# Designing a minibinder along a tyrosine-bearing strand

A tyrosine stands out on one β-strand of the DUF2690 domain-containing protein from Kitasatospora, offering a broad aromatic face between two aspartates. This protein was the target for a 73-residue minibinder. Every structure and binding outcome here was computed, and none was measured in an experiment.

Target sequence: MRSLIRKAATIGATLALAMSGAVLAAAPASAATSCYASSCTGLDPANTTCANDAVTVSTAGPVELRYSPSCRAAWARDRNAVPGEDVSVRNHQGDYWDYSTVTYSGGNIWSAMVNDKDIQSQAGSSGTNGHFQTGWY

Starting binder: QRIELNLEREKRGNRYYFVLGFYSKNYTPKSDEKISAAKRRAREIFAGISPDDITDEKLEEIKRELFEIVNAQ

The two are predicted to dock like this:
């Protein structure tokens, strides 16, 4: 079974590059965004415009809930993950992503996105440093 | 309920990082137990292998083993 989890940049870039003026006018959000709300689900935020305006809206220990107002999408981040730590994000639509490193530590890790348009999301982390969950945003 | 996974090799500078990701629709606490089991197995596997020696074929083999763990039962 092929994974739904992807870190590919090409989907967002292809959408933006393939669009002419008429296709851009059909996108109801900003013409500059790679995705919006539900269409952000499963995309790597680093390969989208969503990371450009992201803000941390909640934190619990090492984990941050990141939110992009332009994309109306959210994800989890931990900038100093150690072995045995993960980050997770979920929303009230039942989506859940969980990411961890499986080699040595010292990495910035983050999840794929979930829809956060009029739907709350929550980030979490567990591992050797404890168990953390943010509030819902 | 089916849990999807991906295991990605990323090169950062001169080092390879391996990132394991899971997706679950309609997440439950039972999903969490299965994901935890797969994570433990992945760490055992990677403790015994040099990251630089992992081929694409080996990586797919590892992904299949972990997929079976998260979808066991």
């Amino acid at each position: 079974m092929r994974s739904l989890i992807r870190k590919a940049a090409t989907i967002g870039a292809t959408l933006a590059l393939a669009m002419s003026g008429a296709v851009l006018a059909a996108a109801p959000a900003s013409a500059a965004t790679s995705c919006y709300a539900s269409s952000c689900t499963g995309l790597d935020p680093a390969n989208t415009t969503c990371a450009n305006d992201a803000v941390t809206v909640s934190t619990a220990g090492p984990v941050e809930l990141r939110y992009s107002p332009s994309c109306r999408a959210a994800w989890a981040r931990d900038r100093n993950a150690v072995p045995g730590e993960d980050v997770s994000v979920r929303n009230h639509q039942g989506d859940y992503w969980d990411y961890s490193t499986v080699t040595y530590s010292g990495g910035n890790i983050w999840s794929a996105m979930v829809n956060d348009k009029d739907i709350q999301s929550q980030a979490g982390s567990s591992g050797t440093n404890g168990h953390f969950q943010t509030g819902w945003y | 309920q089916r849990i999807e996974l991906n295991l990605e090799r990323e090169k950062r500078g001169n080092r390879y990082y391996f990132v394991l990701g899971f997706y679950s629709k309609n997440y439950t606490p039972k999903s969490d137990e299965k994901i935890s089991a797969a994570k433990r197995r992945a760490r055992e596997i990677f403790a015994g292998i040099s990251p630089d020696d992992i081929t694409d074929e080996k990586l797919e083999e590892i992904k299949r083993e972990l997929f079976e763990i998260v979808n066991a039962q």

In the starting model, the binder's second strand paired with the target through backbone hydrogen bonds at target Y96, D98, S100 and V102. The binder's following loop met target G94, and its first helix lay alongside. A script chose the mutations, and each trial was built on and compared with the best design so far, called the parent. All mutations were in the binder.

## Trial 1: N6D and L20W

Binder N6, on the first strand, touched target I5 and hydrogen-bonded to its backbone. L20, on the pairing strand, packed against target V102. The mutant came out behind in the prediction.

D6 bonded to target S3 and L4, while W20 covered target S100 and V102. However, the binder shifted and N26 lost its backbone bond to target G94. The bulky indole may have disturbed the pairing, though either mutation could be responsible.

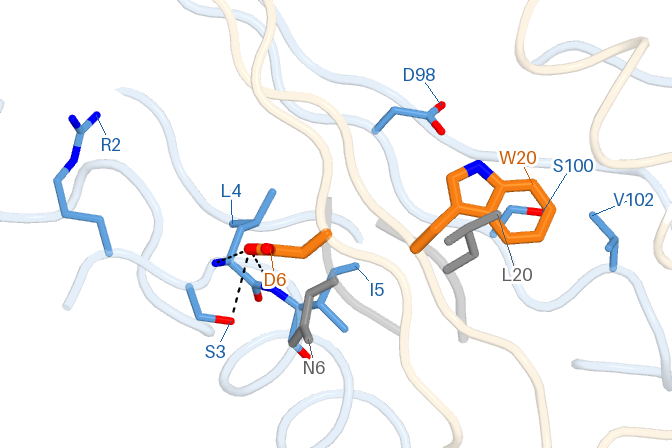
L20W and N6D near target S3, I5, S100 and V102, with old side chains gray, new ones orange and target residues blue. The close-ups each come from a single predicted structure, whose polar contacts are dashed; some don't hold up in repeat predictions, and the text doesn't count them.

## Trial 2: Y23W and Y27L

Binder Y23 hydrogen-bonded to target D95 and lay against W97. In the loop, Y27 rested on target Y96 and made a backbone bond with G94. Replacing both was expected to reduce affinity.

W23 and L27 still reached target W97 and Y96, respectively, but both hydrogen bonds disappeared. Hydrophobic contact alone apparently did not make up for them.

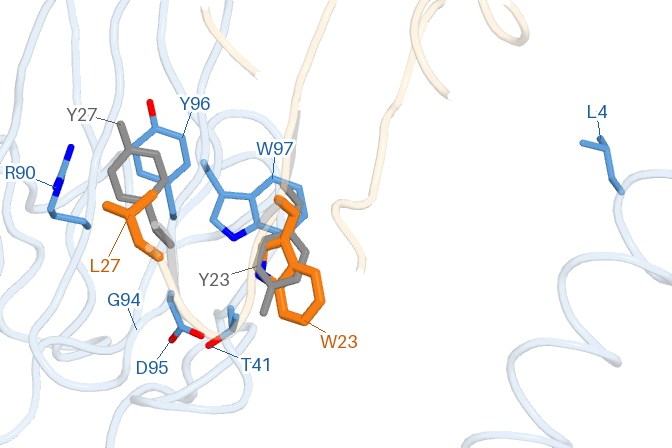
Y23W and Y27L beside target G94, D95, Y96 and W97.

## Trial 3: E4H and A42S

Binder E4, on the first strand, had no lasting target contact, and helix residue A42 only grazed target V102. The result was a poorer predicted binder.

Neither replacement gained a contact, yet the binder moved and F18 lost its backbone bond to target V102. The local contacts did not explain why.

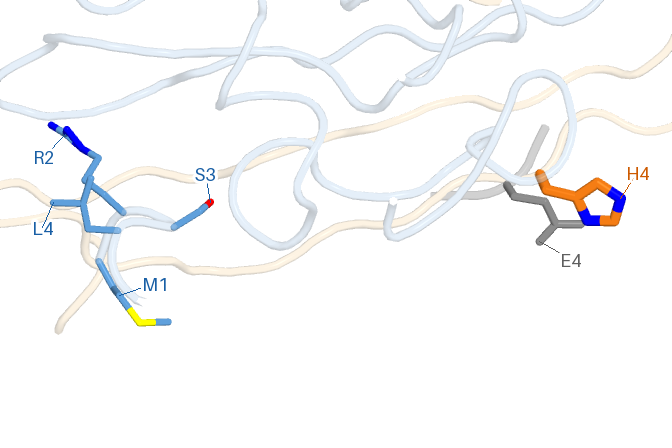
E4H with target M1, R2, S3 and L4.

## Trial 4: D32L

Binder D32, in the first helix, hardly reached target Y96. Leucine here came out ahead in the prediction, and the mutant became the parent.

L32 packed against target Y96. The binder resettled, with Y27 gaining contact with target G94 and D95 and a hydrogen bond to the N91 backbone. A nonpolar side chain probably suited the aromatic face better than a carboxylate, which is costly to take out of water.

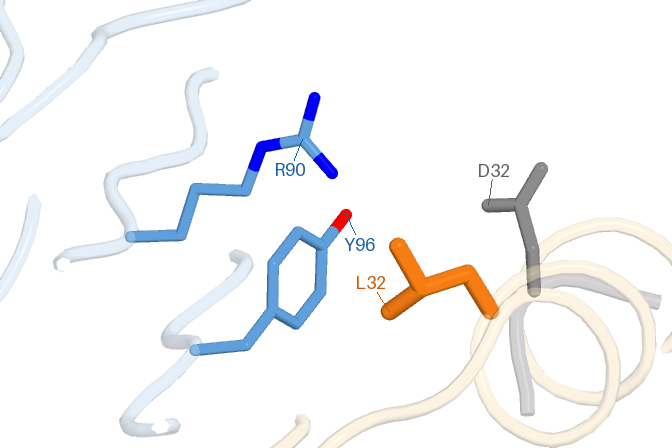
D32L next to target R90 and Y96.

## Trial 5: N26T

Binder N26 made a backbone hydrogen bond with target G94, just past the pairing strand. Threonine made a much poorer predicted binder.

T26 barely met target G94, and neighboring Y27 lost its bonds to target G94 and N91. Asparagine readily adopts turn conformations that β-branched threonine resists, so the mutation may have distorted the loop.

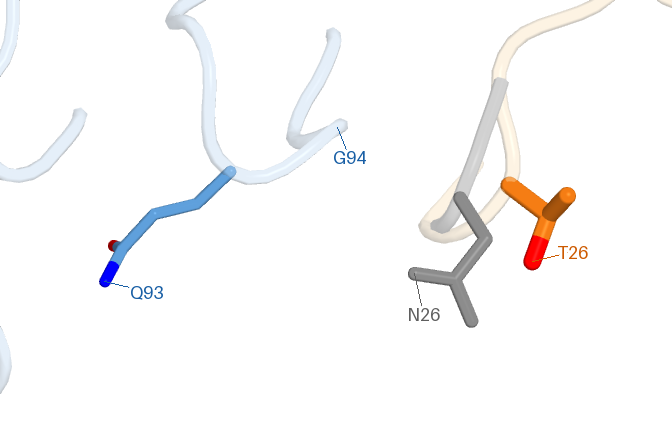
N26T beside target Q93 and G94.

## Trial 6: N6I and Y27F

In this parent, binder N6 had no stable contact. Y27 lay against target R90, G94, D95 and Y96, with bonds to the N91 and G94 backbones. The pair fell far behind in the prediction.

I6 only brushed target W97 and Y99. F27 kept its contacts with target G94 and Y96 but lost the rest. The missing hydroxyl was a plausible cause, although it was not tested alone.

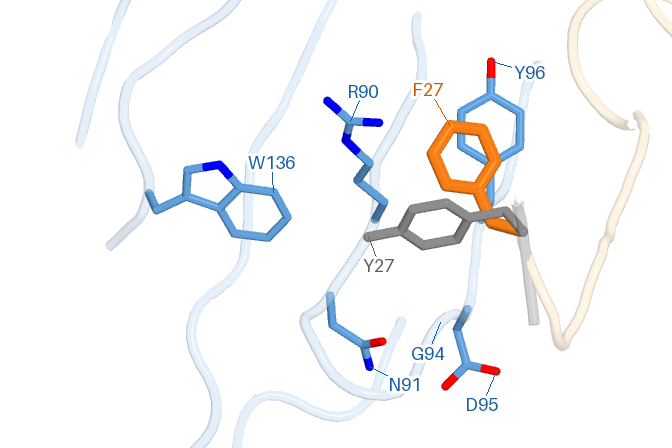
Y27F among target R90, N91, G94, D95 and Y96.

## Trial 7: R12K and Y17W

Both positions met target Y104: binder R12, on the first strand, by a hydrogen bond, and Y17, on the second, by packing. Predicted binding was essentially unchanged, and the parent stayed.

K12 made no persistent contact, and W17 merely skimmed target T103. These particular contacts with target Y104 therefore seemed dispensable.

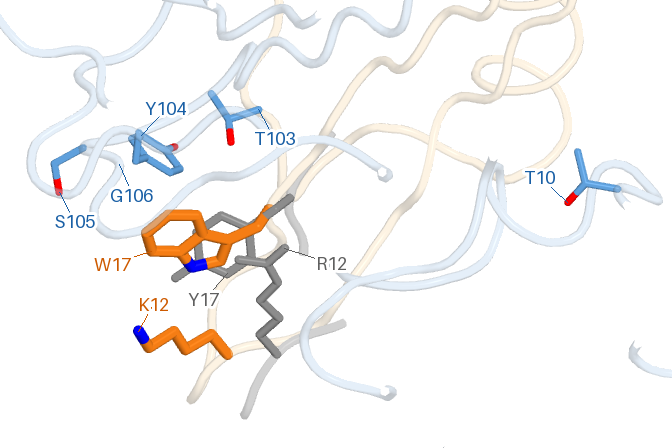
R12K and Y17W near target T103 and Y104.

## Trial 8: N6I and R43A

Binder N6 lacked a regular partner, while helix residue R43 hydrogen-bonded to the backbone of target G84. This combination was expected to reduce affinity.

I6 packed on target Y99, but A43 was too short to reach the target. Losing the arginine's hold may have outweighed the new hydrophobic contact.

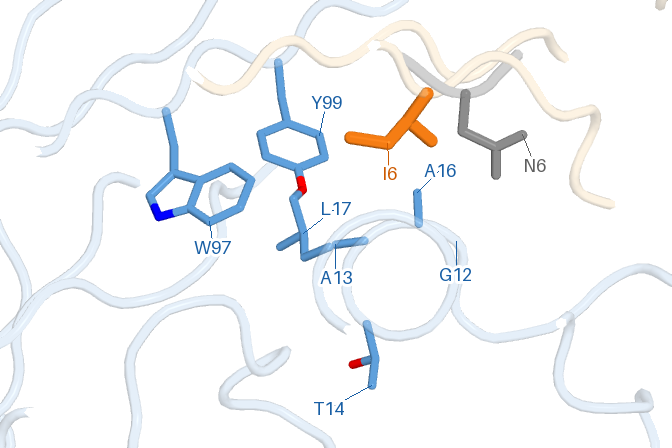
N6I near target W97 and Y99.

## Trial 9: L32F

Binder L32 sat against target Y96. Enlarging it to phenylalanine gave a poorer predicted binder.

F32 packed on target S126 instead, and Y27 lost the contacts it had gained with leucine present. The rigid ring probably fitted poorly beside target Y96, suggesting that shape mattered here as well as hydrophobicity.

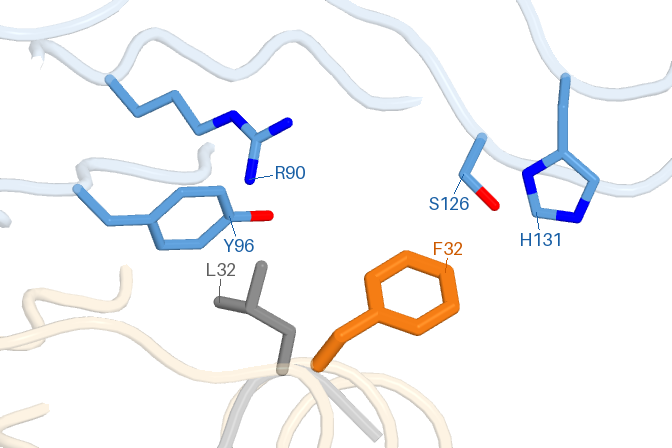
L32F with target R90, Y96, S126 and H131.

## Trial 10: L5R and R12K

Binder L5, on the first strand, made no consistent target contact, and R12 hydrogen-bonded to target Y104. Together, the mutations came out behind in the prediction.

R5 grazed target I11, and K12 rested on target Y104 without the bond. Since R12K had been part of a neutral pair in trial 7, suspicion fell on L5R, but the contacts offered no clear explanation.

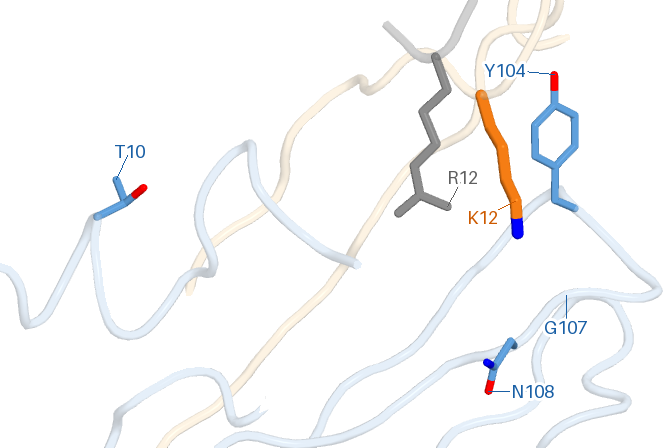
R12K near target Y104, G107 and N108.

## Trial 11: F18G and Y23F

Binder F18 packed on target V102 and T103 and bonded to both through its backbone. Y23 hydrogen-bonded to target D95 and touched W97. The double mutant was a poorer predicted binder.

G18 kept the backbone bonds but lost the packing. F23 retained target W97 and lost D95, as tryptophan had. Added flexibility at 18 or the missing hydroxyl at 23 could account for the drop.

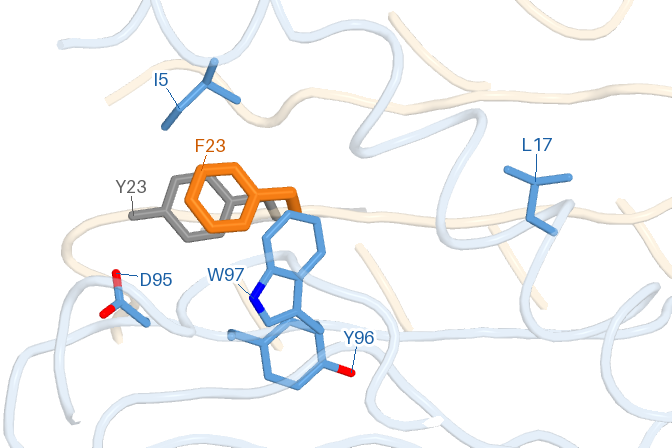
Y23F beside target D95, Y96 and W97.

## Trial 12: F18Y and Y27F

Binder F18 held target V102 and T103, while Y27 nestled among target R90, N91 and G94 to Y96. Adding a hydroxyl to one and removing it from the other was expected to reduce affinity sharply.

Y18 lost its backbone bonds and scarcely touched the target. F27 packed on target R90 and Y96 without bonding to N91 or G94. Both ends of the paired strand seemed to have loosened.

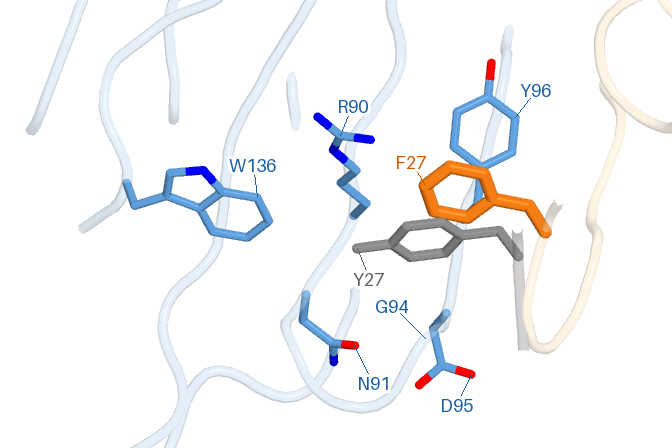
Y27F with target R90, N91, G94 and Y96.

## Trial 13: S24V and Y27F

Binder S24 paired with the backbone of target Y96 and packed against that residue, which Y27 also touched alongside its bond to target N91. The prediction put this mutant behind the parent.

V24 preserved the serine's contacts, whereas F27 again lost target N91 and D95. The recurring loss pointed toward the tyrosine hydroxyl, though Y27F always came with another mutation.

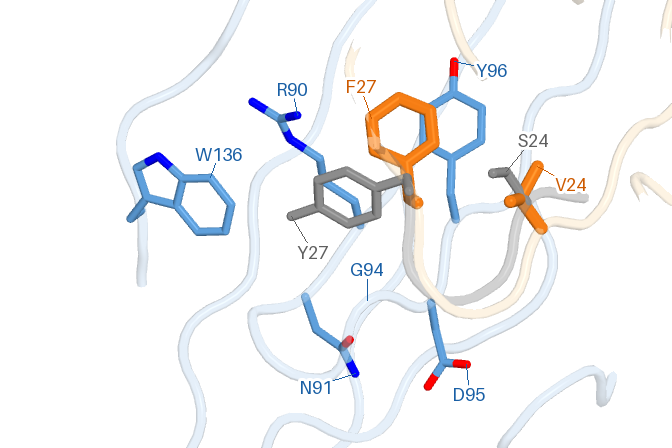
Y27F and S24V around target N91, G94, D95 and Y96.

## Trial 14: Y17F and G21K

On the pairing strand, binder Y17 lay against target Y104, and G21 made only faint contact with target D98 and Y99. The mutant was a better predicted binder, and both changes were carried forward.

F17 lightly touched target T101 and T103. K21 packed on target Y99, and binder F22 gained contact with target D98. Lysine's long hydrocarbon stem can cover an aromatic ring, and replacing glycine may have steadied the strand, but neither mutation was isolated.

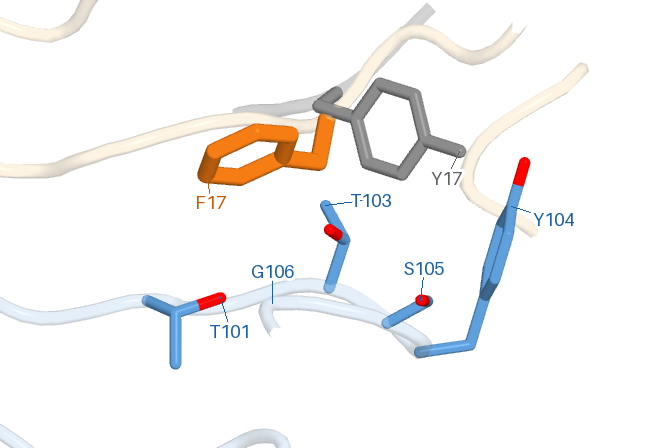
Y17F near target T101, T103 and Y104.

## Trial 15: F18P and V19I

Binder F18 made backbone bonds with target V102 and T103 and packed on T103. V19 was barely in reach of target Y99, S100 and I109. These mutations were expected to enhance affinity, making this the new parent.

P18 packed on target V102 without the backbone bonds, I19 remained only loosely in contact, and binder K39 gained packing on target D86. Proline has no amide hydrogen to donate, but its rigidity may have helped shape the strand. The contacts did not show which mutation helped.

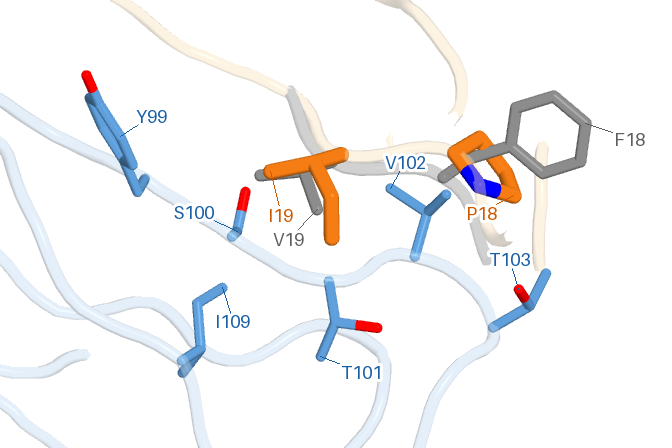
F18P and V19I along target S100, T101, V102, T103 and I109.

## Trial 16: L5N and F17R

Binder L5 stayed clear of the target, while F17 packed on target Y104 in this parent. Making both polar left the design far behind in the prediction.

No reliable bound arrangement emerged, so new contacts could not be read. Removing these hydrophobic side chains might have unsettled the binder's own fold.

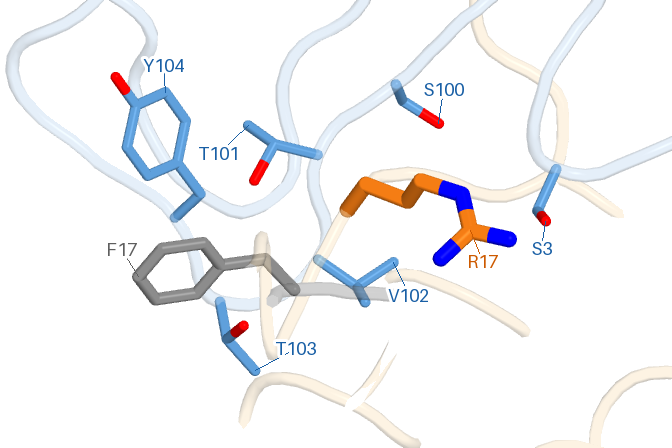
F17R laid onto the parent's pose, near target V102, T103 and Y104.

## Trial 17: K21R and R43E

Binder K21 lay on target Y99, and R43 on target G84. A much poorer predicted binder resulted.

R21 kept the positive charge but lost steady contact. E43 still touched target G84, yet brought a negative charge toward the region of target D86 and D98. Repulsion and the lost packing were both plausible causes.

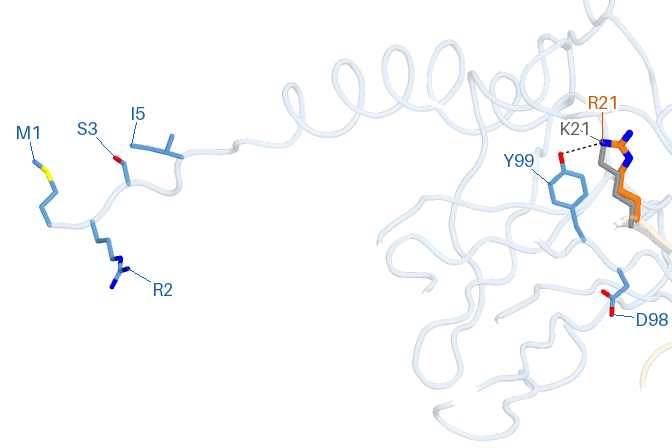
K21R near target D98 and Y99.

## Trial 18: L32I and I35T

Helix residues L32 and I35 of the binder both packed on target Y96, with I35 also reaching target D98. The mutant came out behind in the prediction.

I32 still met target Y96, but T35 left it and only grazed D98. The smaller, more polar threonine probably thinned the tyrosine's hydrophobic cover.

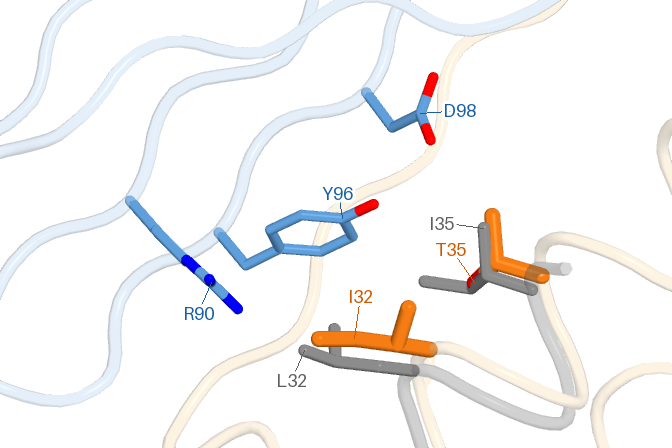
I35T and L32I with target R90, Y96 and D98.

## What this target wants from a binder

The best design came from trial 15 and carried Y17F, F18P, V19I, G21K and D32L. It was a far better predicted binder than the start, with a confidently modelled interface.

Final binder: QRIELNLEREKRGNRYFPILKFYSKNYTPKSLEKISAAKRRAREIFAGISPDDITDEKLEEIKRELFEIVNAQ

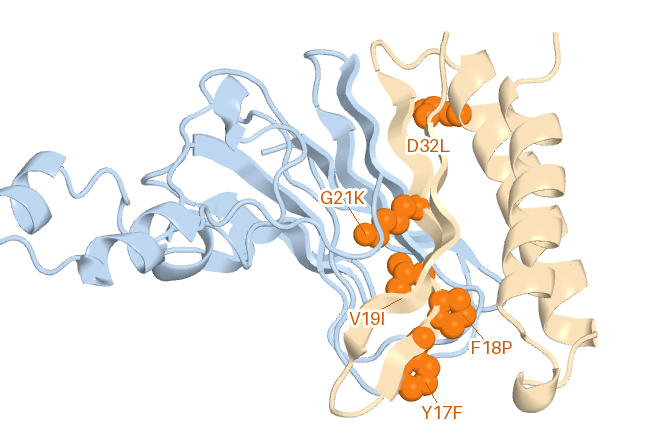
The final complex, with the target pale blue, the binder pale orange and side chains that differ from the start as orange spheres.

The predictions favored a strand whose positions 20, 22 and 24 paired with the backbones of target S100, D98 and Y96, followed by N26 and Y27 bonding to target G94. Target Y96 was the center of the side-chain packing, covered by binder S24, Y27, L32 and I35. Leucine at 32 was the one gain isolated by a single mutation. Tyrosines at 23 and 27 supplied hydrogen bonds to target D95 and N91.

Further along, the favored design placed lysine at 21 against target Y99, proline at 18 and nonpolar L20 and F46 against target V102, and F17 and R12 near target Y104. Its helix offered positive charge, with K39 forming salt bridges to target D86 and D98, and R43 beside target G84.

The predictions argued most directly against threonine at 26 and aspartate or phenylalanine at 32. With less certainty, because the mutations came in pairs, they also disfavored replacing either tyrosine at 23 or 27, making 5, 17 or 35 polar, and removing or reversing the charge at 43.